Reading side-chain changes in a minibinder against a hemerythrin-like protein

We start with a helical minibinder of 82 residues that has no reliably predicted way of sitting on its target, a hemerythrin-like domain-containing protein from Micromonosporaceae.

The target sequence: MDSNSSEYARFLAYGTQLLEIHVDLRDMLADLREGVIPERDLATHCLAFCAAVTRHHTGEDTGVFPVLAELHPELRDFLAGLVRDHNQIAHLLGGVGKTARLLQQEDDPERVIRLQEQLNAVAAVLETHFIGEEKRLVAVLNALDPSVGLTGLTG

The starting binder: SAELDKLVKEKIELLRKVNKEEGSDYDITDDISVFDLQVASVEIFNEHPEYSSEITAAQVRVAKQYAADNRKWLKEEYGYHQ

Predicted structure:
Amino acid sequence: MDSNSSEYARFLAYGTQLLEIHVDLRDMLADLREGVIPERDLATHCLAFCAAVTRHHTGEDTGVFPVLAELHPELRDFLAGLVRDHNQIAHLLGGVGKTARLLQQEDDPERVIRLQEQLNAVAAVLETHFIGEEKRLVAVLNALDPSVGLTGLTG
Amino acid sequence: SAELDKLVKEKIELLRKVNKEEGSDYDITDDISVFDLQVASVEIFNEHPEYSSEITAAQVRVAKQYAADNRKWLKEEYGYHQ
Repeated sequence: MDSNSSEYARFLAYGTQLLEIHVDLRDMLADLREGVIPERDLATHCLAFCAAVTRHHTGEDTGVFPVLAELHPELRDFLAGLVRDHNQIAHLLGGVGKTARLLQQEDDPERVIRLQEQLNAVAAVLETHFIGEEKRLVAVLNALDPSVGLTGLTG
Repeated sequence: SAELDKLVKEKIELLRKVNKEEGSDYDITDDISVFDLQVASVEIFNEHPEYSSEITAAQVRVAKQYAADNRKWLKEEYGYHQ
């Protein structure tokens, strides 16, 4: 009896949408870290991942979090903390992106290793951030009426 | 290593200073947050390549435990499973 539920998937509760975009980002990062992507394509996929994280956080900072702060003033300090996390993550991804761009200009086996080590280190930062965001916000987002028309969760 | 521990402490104190200057009362500074520790570790990794493997292994271990704890919580509250 769940075929009708799959037709309603695009009306998912907002907290479920947050979980799904975080799964997508986790999967992109896992592909980068696990050797699934050929080395000649690694830098391009890495830059695409950095852009996807940036789009997700921008949607949160400019769309989702302002609406949440209005509806739930008690979350304002926590949401400000997430914005600071996003800024720290953006700086770290800037370093990842620099390494990836250098690798596009010149093949360098040691730079491939450095990029992979950077991705592993940033993965830990991202996972901690995603978990903190999910633990605090998923229930709040799922309690919102769909008619609120919240945008920005997916980017 | 003792040198790595010293560098981590210095970076964490810098992060605490920046957080104060931004006027944040986002205060887990009685205990260093896992996020702040991980950010500091990445910055040391970038500045001191000789510690790259040690930092990466430590961060993976911490992230795995934190993720395992969170996935258990999500399963109990929302039925989410990964």

Every structure and every verdict on binding here comes from computation, with no experiment behind it. Each step mutates the best design so far, the incumbent, which is replaced only by a predicted improvement.

Does p.Phe45Glu + p.Gln82Asp favour binding or disfavour it? The prediction disfavours it, so we keep the starting design. The mutations put acidic side chains in the binder's second helix and at its tail. Neither version settles convincingly on the target, so there are no trustworthy contacts to explain the difference.

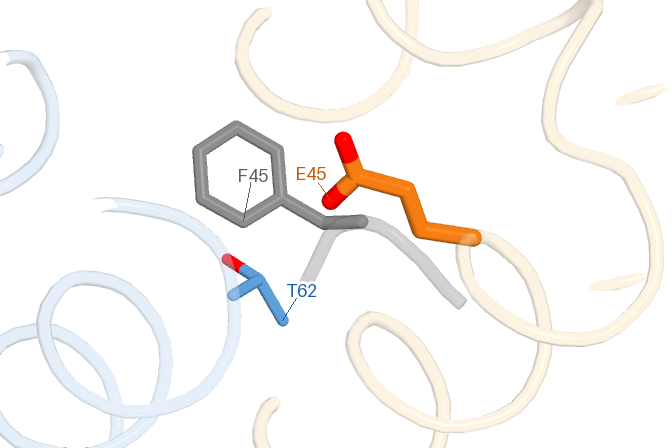
The p.Phe45Glu site near target Thr62, with the old binder laid onto the new pose; close-ups show the old side chain in gray, the new in orange and target residues in blue. Dashes in these pictures mark polar contacts in a single prediction; a bond that most other predictions lack is treated as absent in the text.

What should we expect of p.Glu22Leu + p.Tyr78Phe relative to the incumbent? Binding is predicted to improve greatly, and both mutations are carried forward. The binder now has a defined placement, with Phe78 of its third helix against target Val138. Removing the ring's hydroxyl plausibly suits that nonpolar neighbour. Binder Leu22, in the first helix, makes no lasting target contact, but we cannot divide the credit between the two.

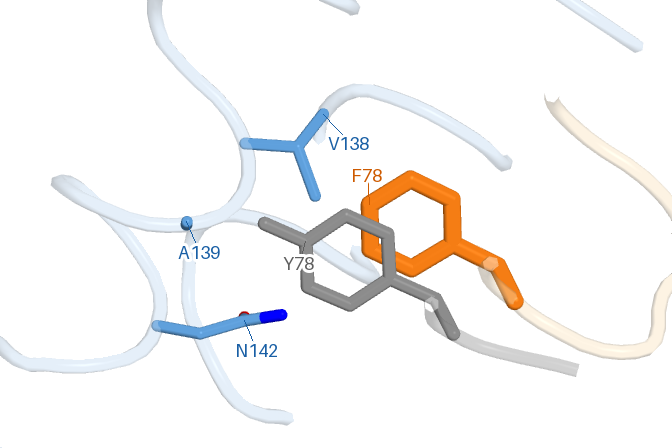
The p.Tyr78Phe site with target Val138, Ala139 and Asn142.

Could you say whether p.Phe35Tyr + p.Tyr80Ser is a favourable change? No, it is modelled as unfavourable. In the binder's second helix, Tyr35 adds hydrogen bonds to target Gln88 and the Asp85 backbone, but gives up phenylalanine's contact with target Ile89. In the binder's tail, Ser80 loses the tyrosine's contact with target Leu19. The new bonds may not repay the lost nonpolar packing.

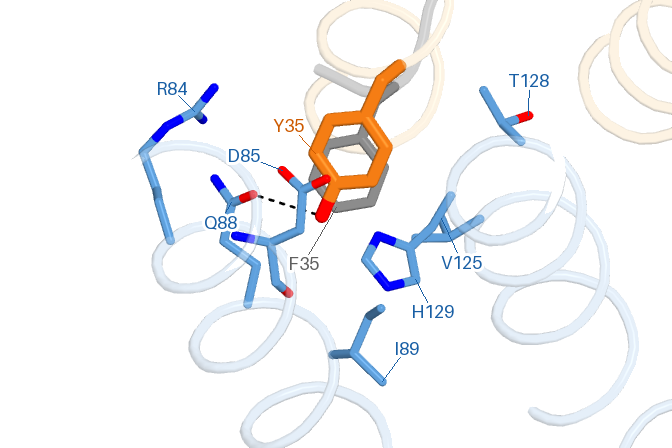
The p.Phe35Tyr site among target Asp85, Gln88, Ile89, Val125, Thr128 and His129.

Does p.Thr56Val help binding or hinder it? It helps greatly in the prediction, giving a new incumbent. The threonine, in the binder's third helix, had no persistent target contact, and valine only grazes target Glu117 and Asn120. Elsewhere, hydrogen bonds form from binder Gln38 to target Thr128 and from the binder's Phe45 backbone to target Arg114, while binder Asp36 loses a salt bridge to target Arg84. Swapping a hydroxyl for a methyl may act indirectly, by settling the helices.

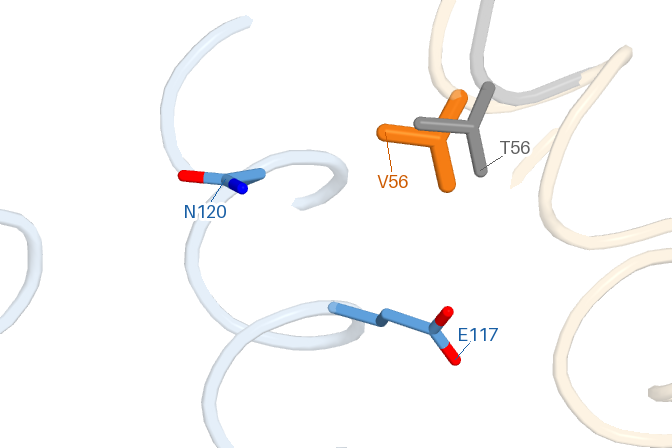
The p.Thr56Val site beside target Glu117 and Asn120.

How should p.Pro49Ser + p.Trp73Tyr compare with this incumbent? Predicted binding is greatly impaired. Both sites lie in the binder's third helix. Position 49 skims target Arg114 either way, but Tyr73 hardly reaches target Lys135, whereas tryptophan lay against both it and Glu134. The binder shifts, losing hydrogen bonds to target Thr128 and Arg114. Either the altered ring or the loss of proline's rigidity could be responsible.

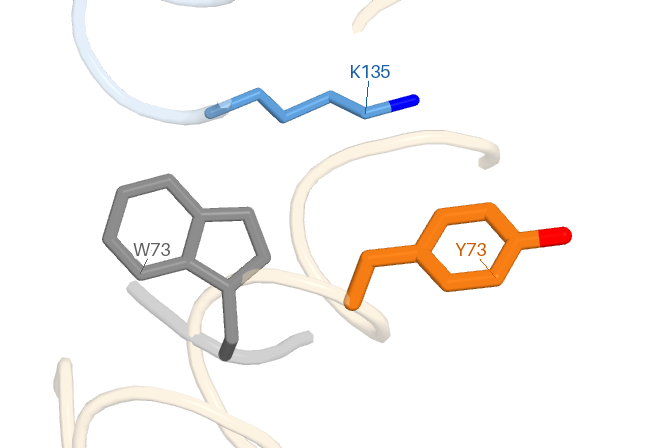
The p.Trp73Tyr site near target Lys135, with the old binder laid onto the new pose.

Would you call p.Asn70Trp favourable? No, it is computed to be strongly unfavourable. This third-helix asparagine touched target Ile131 and hydrogen-bonded to Lys135. Tryptophan contacts both and bonds to target Glu134, which looks attractive locally. Yet binder Gln38 loses target Ala124 and Thr128, and binder Phe45 loses its backbone bond to target Arg114. The bulky ring perhaps levers the second helix out of position.

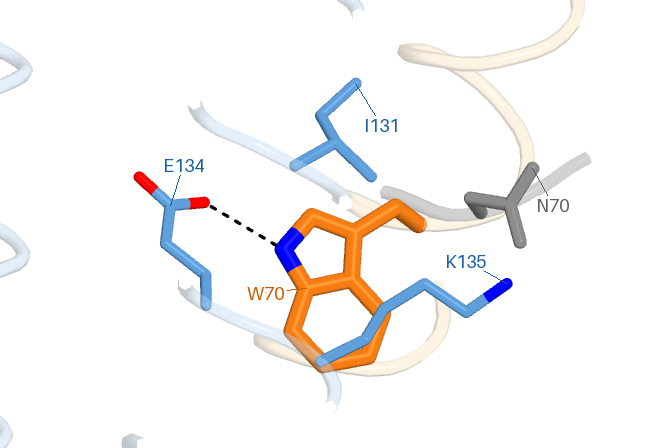
The p.Asn70Trp site with target Ile131, Glu134 and Lys135.

Does p.Val34Leu + p.Ala63Ser work for binding or against it? For it, by prediction, and both mutations join the incumbent. In the binder's second helix, leucine rests against target Thr128, which the shorter valine scarcely reached. In the third, serine keeps alanine's contact with target Ala124. Longer reach is a reasonable explanation, although this step does not isolate it.

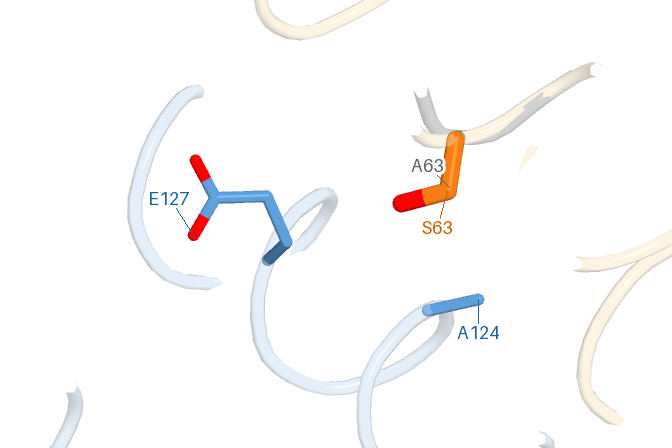
The p.Ala63Ser site beside target Ala124 and Glu127.

What outcome do you expect from p.Leu34Ile + p.Phe45Gln? Predicted binding is comparable, so the incumbent stays. Isoleucine preserves the contact with target Thr128. Glutamine gives up the ring's packing along target Arg114, Glu117 and Gln118, but hydrogen-bonds to the Glu117 backbone. Binder Ser53 also bonds to that glutamate, while binder Gln38 loses its bond to target Thr128. Gains and losses seem to cancel.

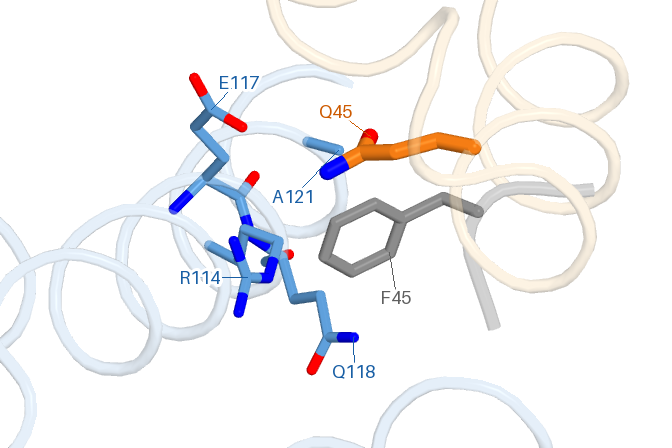
The p.Phe45Gln site with target Arg114, Glu117, Gln118 and Ala121.

Is p.Trp73Phe a favourable change? Yes, it is modelled as favourable, and we carry it forward. The smaller ring still lies against target Lys135. Binder Asn70 switches its hydrogen bond from target Lys135 to Glu134, binder Leu74 reaches target Leu19, and binder Ser52 bonds to target Arg114. A compact, wholly nonpolar ring may let the third helix seat better. The earlier tyrosine carried a hydroxyl and came with another mutation, so it was a different test.

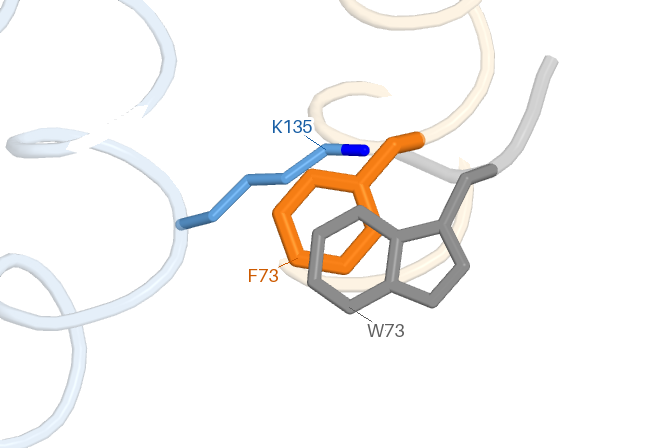
The p.Trp73Phe site beside target Lys135.

Does p.Leu34Glu + p.Glu43Met favour binding or disfavour it? It strongly disfavours predicted binding. In the binder's second helix, Leu34 lay against target Thr128, and Glu43 brushed target His91 and Leu92. Now the binder cannot be placed reliably at all. Putting a charge where leucine packed could be costly, but we have no dependable new contacts to check that against.

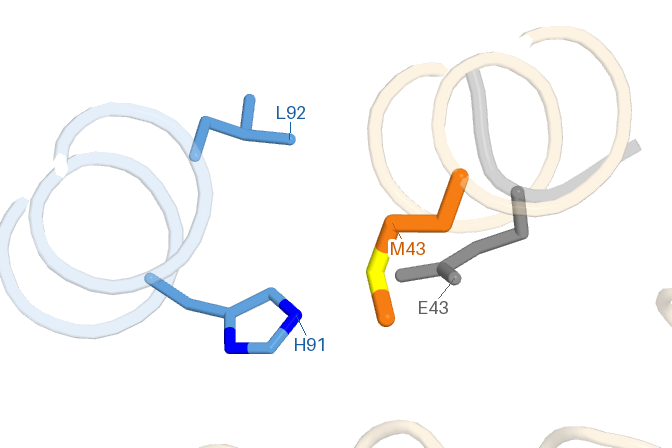
The p.Glu43Met site with target His91 and Leu92.

Where should p.Gln82Ile stand relative to the incumbent? Its binding is expected to be impaired. The binder's terminal glutamine lightly touched target Val23, Arg26 and Glu134, while isoleucine finds no regular partner. Hydrogen bonds from binder Ser52 to target Arg114 and from binder Asn70 to target Glu134 also go. This partly charged edge may suit a polar residue better.

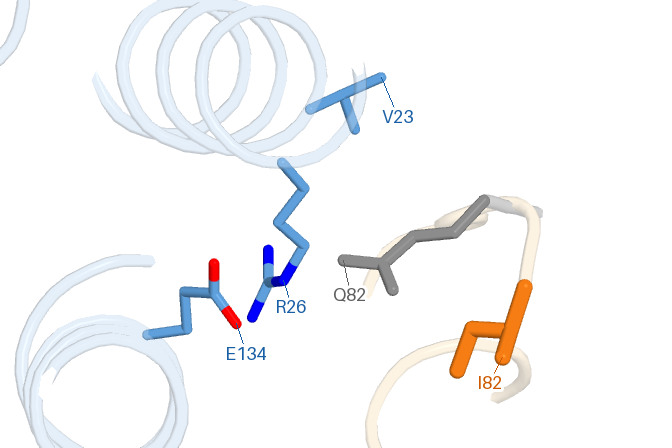
The p.Gln82Ile site near target Val23, Arg26 and Glu134.

Could you say whether p.Phe35Ile + p.Ser63Ala is beneficial? No, the computed result is much worse. Binder Ile35 touches target Thr128 but lacks the ring's contacts with target Gln88 and Ile89, and binder Val42 loses target Val122. Binder position 63, back to alanine, still meets target Ala124. Isoleucine probably fills the aromatic site poorly, though the reversion may contribute too.

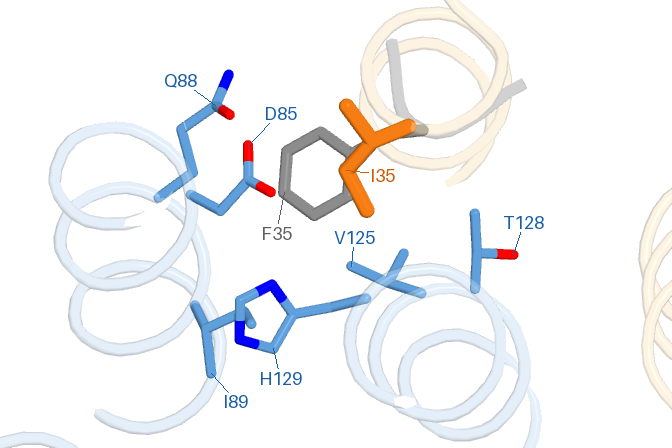
The p.Phe35Ile site among target Asp85, Gln88, Ile89, Val125, Thr128 and His129.

Does p.Phe45Trp + p.Val60Leu help or hinder? It greatly hinders modelled binding. Binder Phe45 lay along target Arg114, Glu117 and Gln118, and Val60, in the binder's third helix, grazed target Arg33 and Asn120. Neither larger replacement holds a target contact, and the binder adopts a different pose. The original arrangement may have no room for the added bulk.

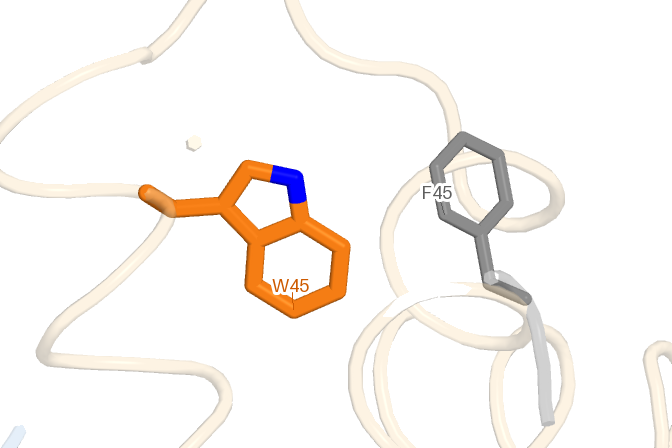
The p.Phe45Trp site, with the old binder laid onto the new pose and no target residue close enough to draw.

What would you expect from p.Glu43Ser? Binding is predicted to be greatly impaired. Glutamate only skimmed target His91 and Leu92, and serine keeps neither contact. Farther away, binder Ser52, Asn70 and Leu74 lose their respective interactions with target Arg114, Glu134 and Leu19. The local contacts do not explain so large a fall; serine's weaker preference for helices is one possibility.

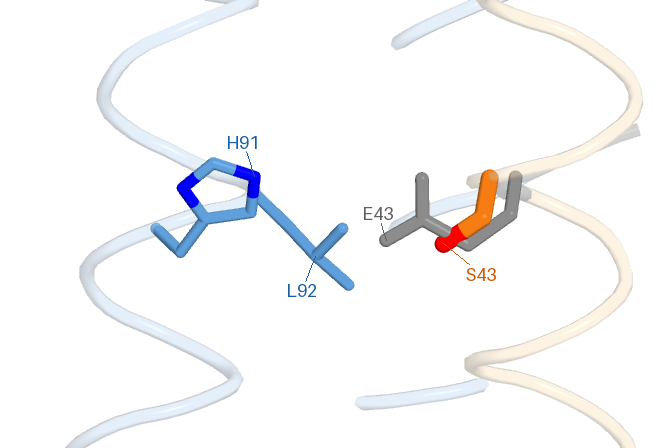
The p.Glu43Ser site beside target His91 and Leu92.

Is p.Gln38Leu + p.Gln59Val a change for the better? No, it is predicted to be strongly unfavourable. Binder Gln38, in the second helix, hydrogen-bonded to target Thr128, and binder Gln59, in the third, to the backbone of target Ala121. Leucine retains packing on target Ala124 and Val125, while valine hardly reaches target Ala121 and Ala124. Neither side chain can hydrogen-bond, which suggests that the glutamines' polar tips matter even on this largely nonpolar surface.

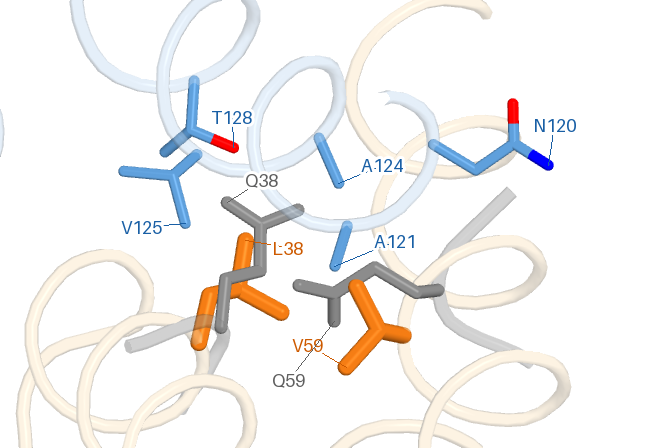
The p.Gln38Leu + p.Gln59Val sites with target Asn120, Ala121, Ala124, Val125 and Thr128.

Does p.Tyr80Trp strengthen binding or weaken it? It weakens it in the prediction. The tyrosine in the binder's tail rested on target Leu19 and Val23 and hydrogen-bonded to target Glu20. Tryptophan maintains none of this. A modest ring ending in a hydroxyl seems well matched to a nonpolar patch bordered by an acid.

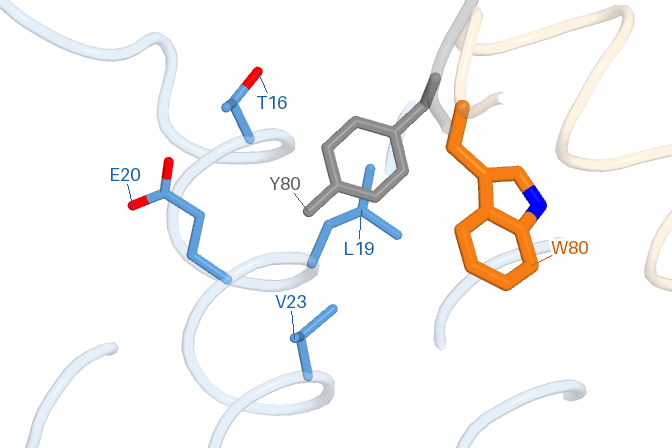
The p.Tyr80Trp site near target Thr16, Leu19, Glu20 and Val23.

How should p.Leu34Gln + p.Gln82Phe fare against the incumbent? Its expected binding is much poorer. Binder Phe82 makes firmer contact with target Val23, but binder Gln34 nearly lets go of target Thr128, and hydrogen bonds to target Thr128 and Arg114 disappear. This fits a nonpolar preference at binder position 34, although both polar replacements there came with a second mutation.

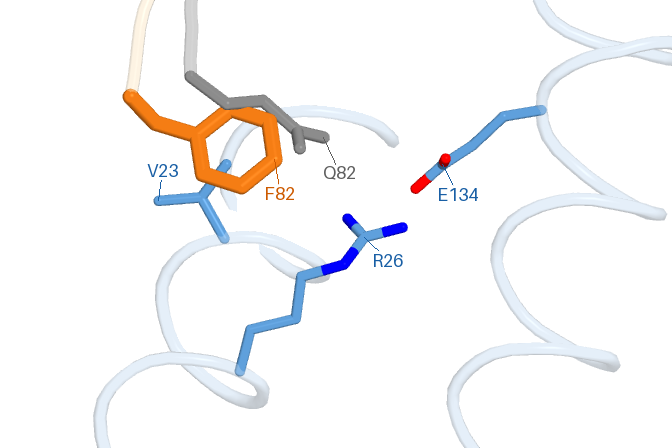
The p.Gln82Phe site with target Val23, Arg26 and Glu134.

Would you judge p.Phe45Met + p.Gln59Met favourable? No, it is computed to be unfavourable. Binder Met45 meets target Ala121 in place of Arg114, Glu117 and Gln118. Binder Met59 keeps glutamine's packing against target Ala121 and Ala124 but lacks its bond to the backbone. Binder Gln38 also loses its bond to target Thr128. Flexible nonpolar chains apparently cannot replace these more specific interactions.

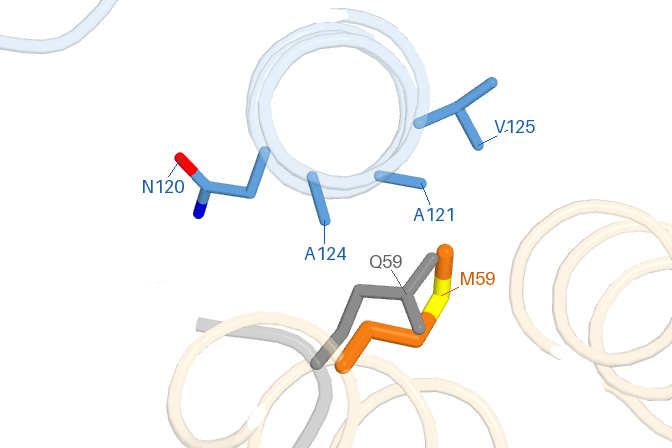
The p.Gln59Met site beside target Asn120, Ala121, Ala124 and Val125.

Does p.Ala67His favour binding or disfavour it? The prediction disfavours it. The alanine in the binder's third helix sat against target Glu127, and histidine forms a hydrogen bond there. However, binder Asn70 loses its bond to target Glu134, and binder Leu74 and Phe78 lose target Leu19 and Ala139, respectively. A small side chain may be what lets the rest of this helix lie close.

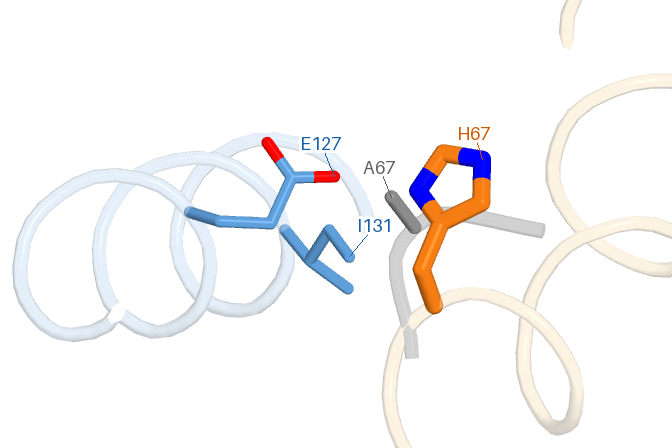
The p.Ala67His site with target Glu127 and Ile131.

The best design overall carries p.Glu22Leu + p.Val34Leu + p.Thr56Val + p.Ala63Ser + p.Trp73Phe + p.Tyr78Phe. It is predicted to bind far better than the start, through a confidently modelled interface.

Its sequence: SAELDKLVKEKIELLRKVNKELGSDYDITDDISLFDLQVASVEIFNEHPEYSSEIVAAQVRVSKQYAADNRKFLKEEFGYHQ

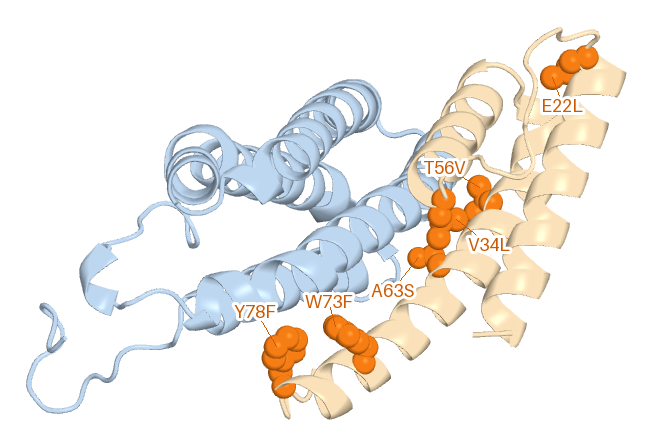
The whole final complex, with the target in pale blue, the binder in pale orange and side chains that differ from the start as orange spheres.

So what does this target want? On the binder's second helix, the predictions favour a nonpolar chain such as leucine at 34 against target Thr128, and phenylalanine at 35 among target Ile89, Val125 and His129. Binder Val39 covers target Val125, and binder Val42 meets target Leu92, Ala121 and Val122. Glutamines at binder positions 38 and 59 combine packing with hydrogen bonds. Phenylalanine serves at 45, though glutamine was tolerated in one pairing.

Along the binder's third helix and tail, they favour valine at 56, small residues at 63 and 67, phenylalanines at 73 and 78 against target Lys135 and Val138, and tyrosine at 80 beside target Leu19 and Glu20. Binder Tyr66 and Leu74 add packing, while binder Ser52 and Asn70 bond to target Arg114 and Glu134.

The predictions discourage extra bulk at binder positions 67, 70 and 80, serine at 43 and isoleucine at 82. Less certainly, because the mutations came in pairs, they discourage polar residues at 34, tryptophan at 45 and nonpolar replacements for the two central glutamines. Above all, they favour keeping both helices seated together, since a new local hydrogen bond often accompanies a poorer result when contacts elsewhere give way.